Mutating a helical minibinder against a molybdopterin converting factor subunit

The target was the small subunit of molybdopterin converting factor from Parvularcula. Its binding site was a hydrophobic patch of strand residues, bordered by an acidic loop, a short helix and the C-terminal tail.

Target sequence: MHVIFLGKFGDRFGPEAEIETDGLSTVADVMKRFDEDGALTASSTICVLDEEVVKPSAVIFGARELAFLPPVSGG

Starting minibinder, 73 residues: SKEEIFRQLRATVEEELSRLSSKLERLKRRLEEAGEGEGAEEIRREIRQVEREIRRQARELDFIINKLARAEQ

This is the structural model for those sequences.
Amino acid sequence: MHVIFLGKFGDRFGPEAEIETDGLSTVADVMKRFDEDGALTASSTICVLDEEVVKPSAVIFGARELAFLPPVSGG
Amino acid sequence: SKEEIFRQLRATVEEELSRLSSKLERLKRRLEEAGEGEGAEEIRREIRQVEREIRRQARELDFIINKLARAEQ
């Protein structure tokens, strides 16, 4: 699975990664693999699984790409 | 809908790129005014930071535009 870290996430985690999905079921499981301090798991992080905006509970089976975008700034 | 979300994200990123471009121009003028003087290195550091942010925003914009193109076909 190709993982893309956009915006500020790219500085923290690198712009991209390739991962094996063995033992991972959901987007949240992927987030936990990279996340040390909750930066990705913030409730307003935008998750894009292939072509769809999804919630962290979404199942990743069969997906090729997962992107994380930071939330839209309020001001 | 996902299209509306991506359109809103696009607008936000385009606005941020415009802001960063203006900031970069102001920093370049300040650097020219400082020349080899005190403060020039700090201004150069700020320029590098703004350029990195512009590259991040441009990359995000490219991602959003590609998702919108697929949704609209």
């Amino acid at each position: 699975m190709h993982v893309i870290f956009l915006g500020k996430f790219g500085d923290r985690f690198g712009p991209e990664a390739e991962i094996e999905t063995d033992g991972l079921s959901t987007v949240a499981d992927v987030m936990k693999r990279f996340d040390e301090d909750g930066a990705l798991t913030a409730s307003s992080t935008i998750c894009v699984l292939d072509e769809e905006v999804v919630k962290p509970s979404a199942v990743i089976f069969g997906a090729r790409e997962l992107a994380f975008l930071p939330p839209v700034s309020g001001g | 809908s996902k299209e509306e979300i991506f359109r809103q994200l696009r607008a936000t990123v385009e606005e941020e790129l415009s802001r960063l471009s203006s900031k970069l121009e102001r920093l370049k003028r300040r650097l020219e005014e400082a020349g080899e003087g005190e403060g020039a290195e700090e201004i150069r550091r700020e320029i590098r930071q703004v350029e990195r942010e512009i590259r991040r925003q441009a990359r995000e914009l490219d991602f959003i535009i590609n998702k919108l193109a697929r949704a609209e076909q």

Nothing here was measured; every structure and outcome is a prediction.

The binder started with two helices against the target. On helix 1, I5, F6, L9 and T12 covered target I46, V48, V53 and V72, while K2 paired with target E52. On helix 2, F63 sat on the hydrophobic patch, with R56, R59 and E60 to one side and K67 and R70 facing the acidic loop on the other. Each variant was built from and compared with the best design so far, called the reference. All mutations were in the binder.

From what the model says, F63A likely diminished binding severely. F63 had rested against target L6, V48, A67 and L69, and the alanine variant could not be placed reliably. A methyl group presumably left most of that greasy surface uncovered.

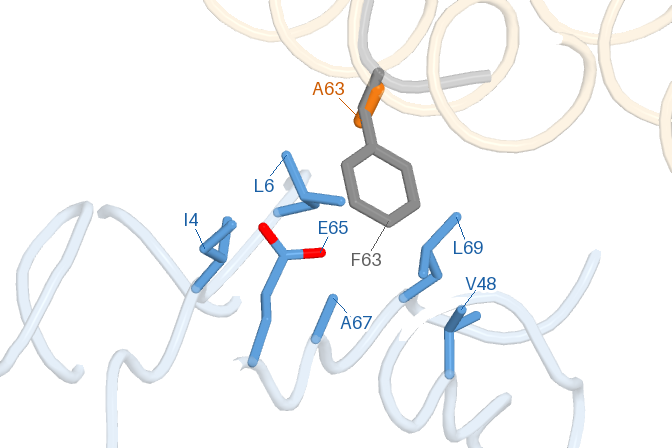
F63A, overlaid on the reference pose near target L6, V48, A67 and L69, with the old side chain gray, the new one orange and target residues blue. These views use one predicted model apiece and draw its polar contacts as dashes; the description keeps to bonds found in a majority of the models.

With E60Q, predicted binding held steady. The glutamate had leaned on target L69, whereas glutamine lay against L6 and G7 and hydrogen bonded to the G7 backbone. Trading the charge for an amide changed the contacts with no clear net benefit.

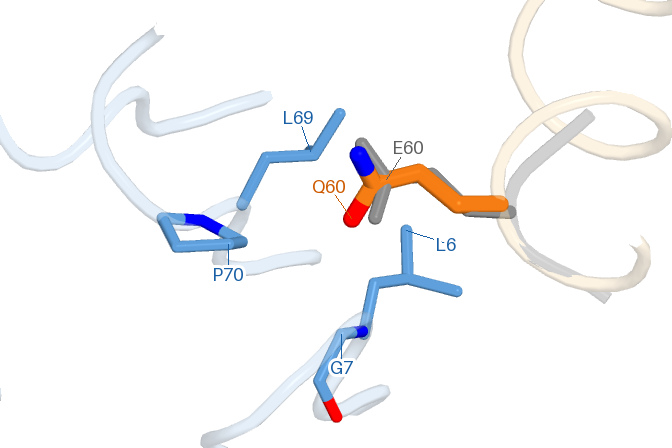
E60Q beside target L6, G7, L69 and P70.

The short version for R59F+K67V: likely worse binding. R59 had hydrogen bonded to the backbone of target F5 and P15, while K67 had bonded to the backbone of target D50 and formed salt bridges with E51 and E65. Neither hydrophobic replacement could supply those bonds, and no dependable pose emerged. This pair alone could not show which mutation mattered.

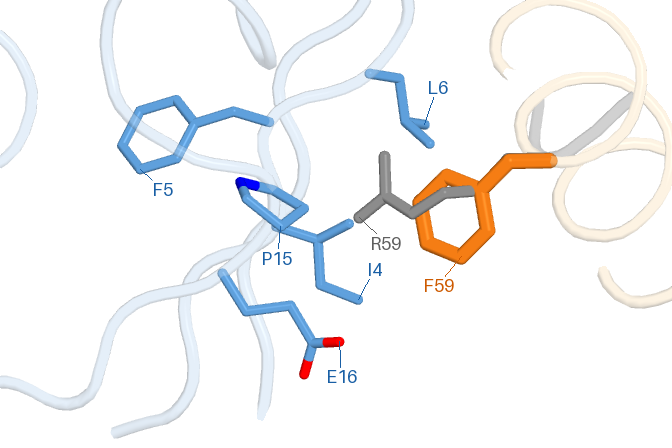
R59F near target F5, L6 and P15.

The F6Y variant's engagement with the target likely faded. On helix 1, F6 had nestled against target V48 and V53. Tyrosine kept V53 and added a hydrogen bond to the backbone of target E51, but lost V48. Accommodating the hydroxyl may have drawn the ring away from a more useful hydrophobic contact.

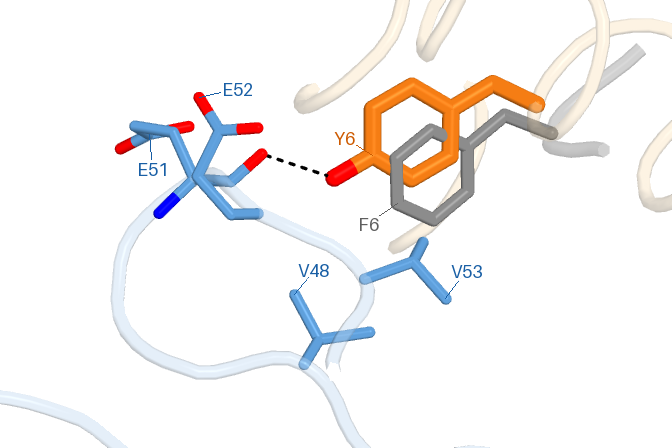
F6Y among target V48, E51, E52 and V53.

Going by the model, R59E likely had no real effect on binding. Glutamate gave up the arginine's backbone hydrogen bonds and only grazed target L6. Meanwhile, binder E16 picked up target V72, and binder E60 moved from target L69 to G7 and P70. Tolerance of a charge reversal suggested that the arginine's bonds were dispensable or easily offset.

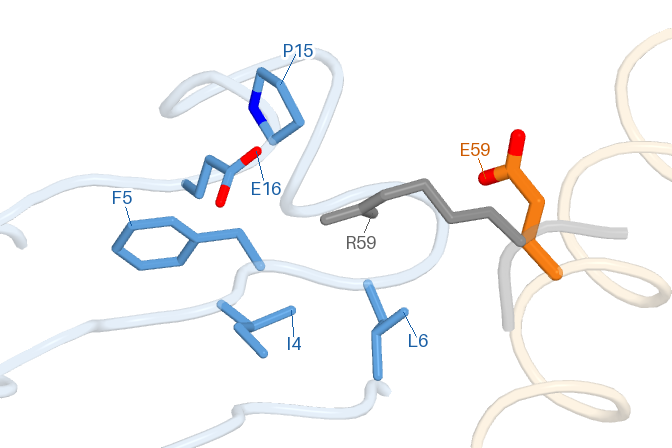
R59E alongside target F5, L6 and P15.

With F63L, predicted binding weakened sharply. The model found no convincing complex once the ring spanning target L6, V48, A67 and L69 was gone. Since leucine and alanine both fell short, the patch seemed to need the broad, flat face of phenylalanine as well as its hydrophobicity.

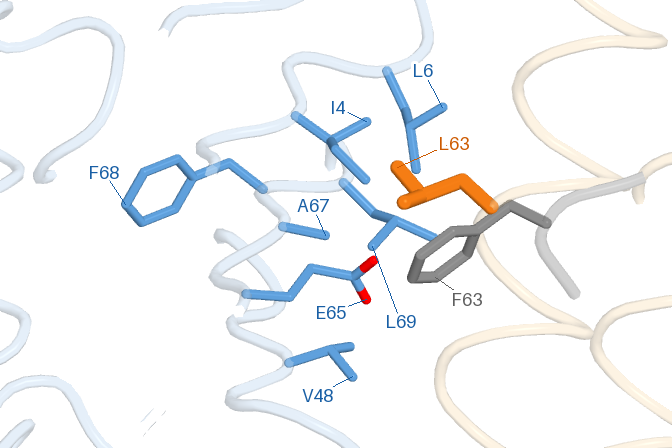
F63L, overlaid on the reference pose by target L6, V48, A67 and L69.

The short version for R59L+K67P: likely much worse binding. The polar bonds from R59 to the target backbone and from K67 to the acidic loop were no longer possible, and the variant's placement was uncertain. Proline lacks a backbone amide hydrogen and may also have distorted helix 2, although its effect was not isolated.

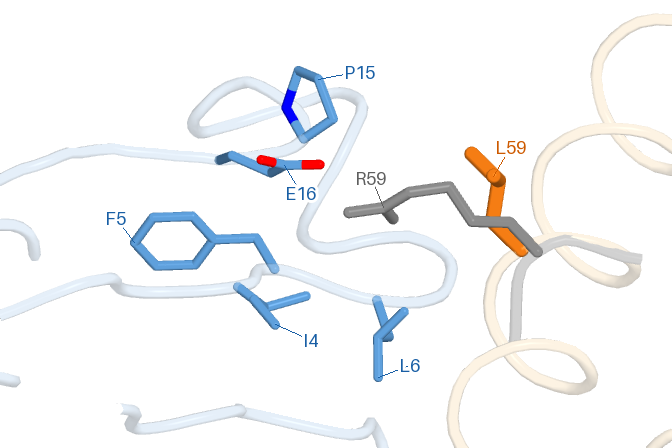
R59L, overlaid on the reference pose near target F5, L6 and P15.

For R59F alone, engagement with the target likely remained steady. The ring kept contact with target L6 without the arginine's hydrogen bonds, and binder E60 also reached L6. This pointed to K67V as the probable liability in R59F+K67V.

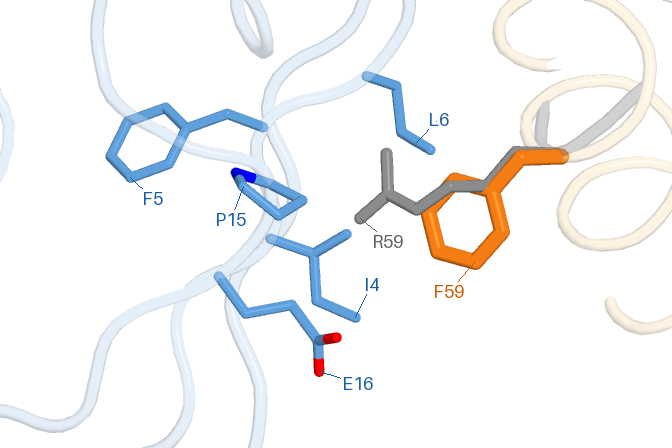
R59F next to target I4, F5, L6 and P15.

According to the model, K2E likely diminished binding a great deal. Near the start of helix 1, K2 had formed a salt bridge with target E52, and the glutamate variant gave no trustworthy pose. Repulsion is a plausible cause, because the mutation put a negative charge near target D50, E51 and E52.

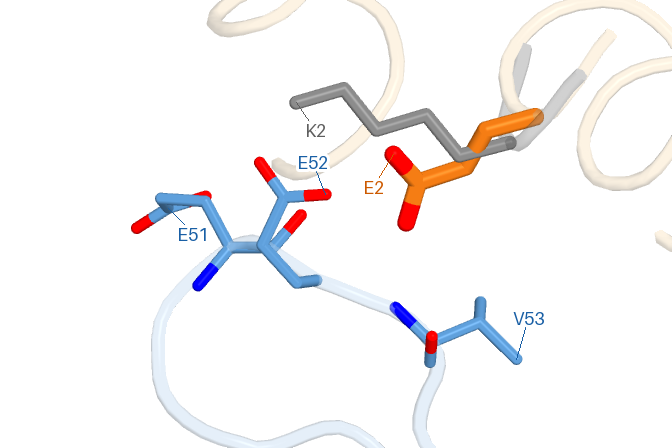
K2E, overlaid on the reference pose beside target E51, E52 and V53.

With K67N, binding was predicted to weaken. The shorter, neutral asparagine only brushed target V48 and E51, losing both salt bridges and the bond to the D50 backbone. Binder K2 also exchanged its salt bridge with target E52 for a hydrogen bond to the E51 backbone. Position 67 appeared to need lysine's reach and positive charge.

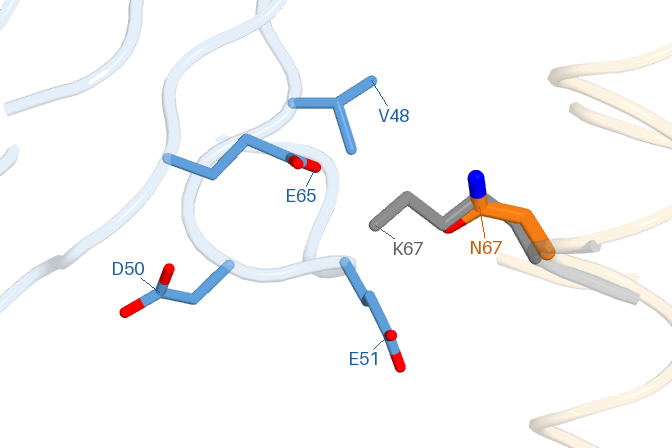
K67N facing target V48, D50, E51 and E65.

The short version for E60V: likely better binding. Where glutamate had rested on target L69, valine made only light contact with L6, G7 and L69. Binder F6 gained target E51, while binder R59 lost its backbone hydrogen bonds and its contact with target L6. These contacts did not readily explain the gain. Given that glutamine had not helped, a small nonpolar side chain may simply have suited the edge of the hydrophobic patch better than a polar one. E60V became the reference.

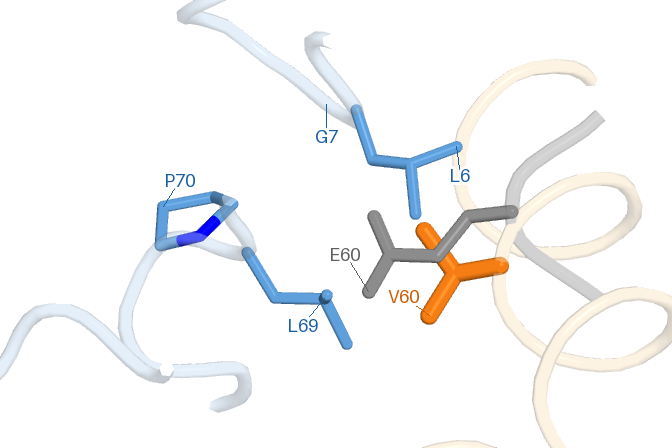
E60V close to target L6, G7, L69 and P70.

The F6L variant's engagement with the target likely fell away steeply. In the reference, F6 touched target V48, E51 and V53; with leucine, the model could not settle on a binding mode. Together with the tyrosine result, this suggested a spot suited to a flat ring with no polar group.

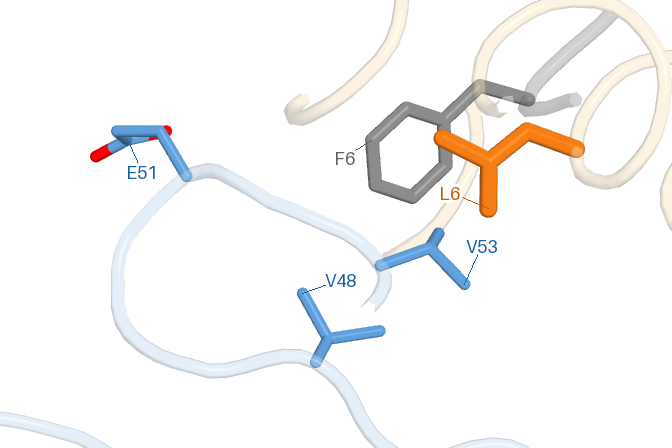
F6L beside target V48, E51 and V53.

From what the model says, T12P+E53Q likely left binding unchanged. Proline touched target V72 as threonine had, and binder position 53 on helix 2 made no consistent contact before or after. Binder R59 recovered its bonds to the target F5 and P15 backbone and its L6 contact, with no evident benefit. Proline usually strains a helix, but no net penalty appeared here.

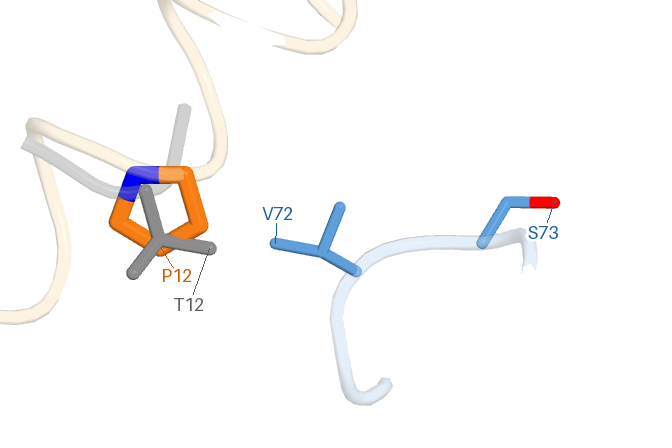
T12P near target V72 and S73.

With R59N, predicted binding improved. The arginine had no stable target contact in this reference, whereas asparagine hydrogen bonded to the backbone of target G7. A short amide may have held that nearby partner at less cost in flexibility. The earlier mutations at 59 had been made alongside E60, so they were not directly comparable. The reference now carried R59N+E60V.

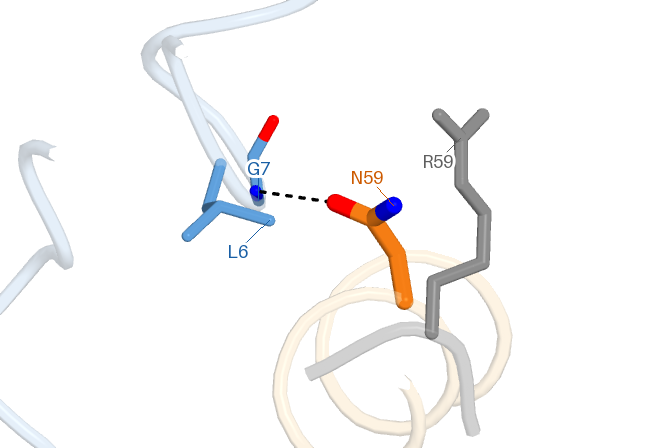
R59N next to target L6 and G7.

The short version for E16A: likely no change. On binder helix 1, glutamate had skimmed target V72 and G74, and alanine skimmed V72 and S73. Such glancing contact with the tail apparently contributed little either way.

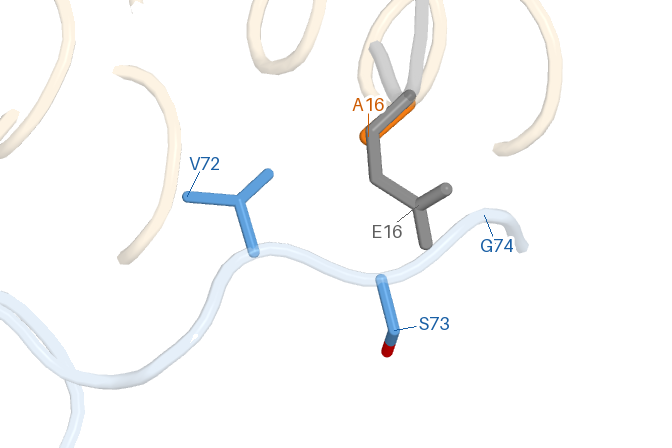
E16A alongside target V72, S73 and G74.

The K2R variant's engagement with the target likely stayed level. Lysine had only just reached target E51 in this reference, and arginine made fuller contact with E51 and E52. Set beside K2E, this suggested that charge mattered more here than extra packing. The reference kept its lysine.

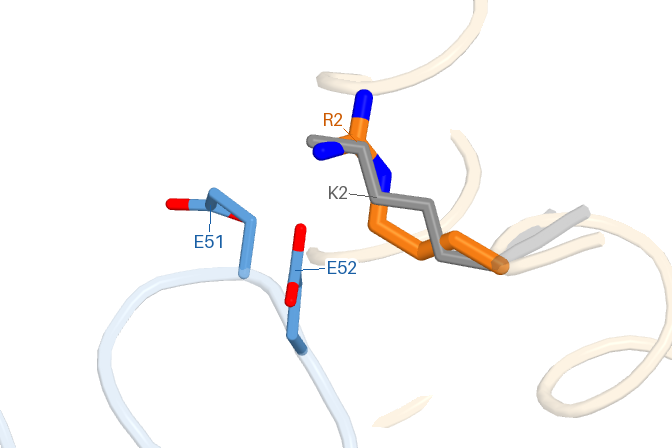
K2R facing target E51 and E52.

By the model's account, T12D+R56Q likely enhanced binding. Aspartate kept threonine's contact with target V72. On helix 2, glutamine stayed against target G7 and K8 and replaced the arginine's salt bridge to target D11 with a hydrogen bond. Binder K2 also gained contact with target E52, and binder R19 with target G74. Removing a positive charge beside target K8 may have helped, but neither mutation was tried alone, so the credit belonged to the pair. Both were carried forward.

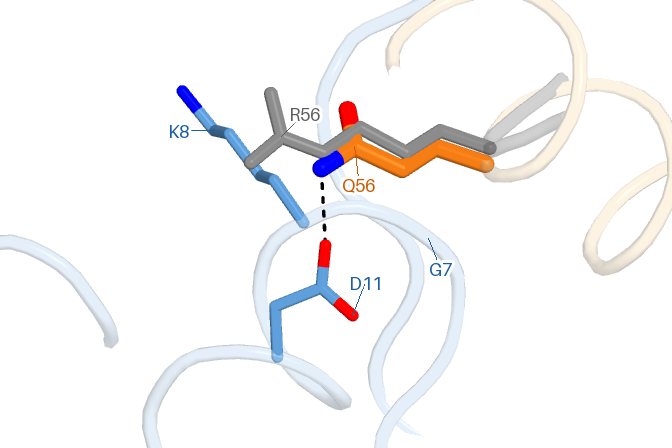
R56Q near target G7, K8 and D11.

The best design overall was T12D+R56Q+R59N+E60V, with a confidently modelled interface and far better predicted binding than the start.

Final sequence: SKEEIFRQLRADVEEELSRLSSKLERLKRRLEEAGEGEGAEEIRREIRQVEREIRQQANVLDFIINKLARAEQ

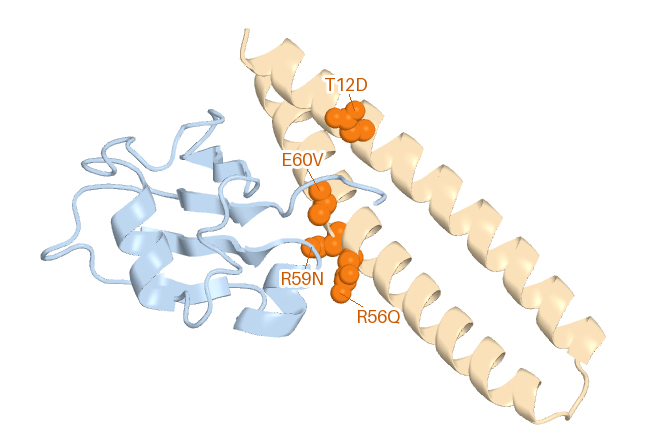
The whole final complex, with the target pale blue, the binder pale orange and the side chains that differ from the start as orange spheres.

For this target, the predictions favored two phenylalanine anchors on the binder: F63 over target L6, V48, A67 and L69, and F6 against target V48, E51 and V53. Binder I5, L9 and I64 added hydrophobic contacts around them, though these were never varied. Toward the target's acidic loop, the predictions favored positive charge, meaning lysine at 67 and lysine or arginine at 2, with the untested R70 also pairing with target E51.

Near target L6, G7 and K8, the model preferred compact, neutral binder residues: valine at 60, asparagine at 59, and glutamine at 56 when accompanied by aspartate at 12. Positions 16 and 53 seemed tolerant in the few variants tried. The changes it disfavored were shrinking either aromatic anchor, adding a hydroxyl at 6, placing an acid at 2, and swapping K67 for a short neutral residue.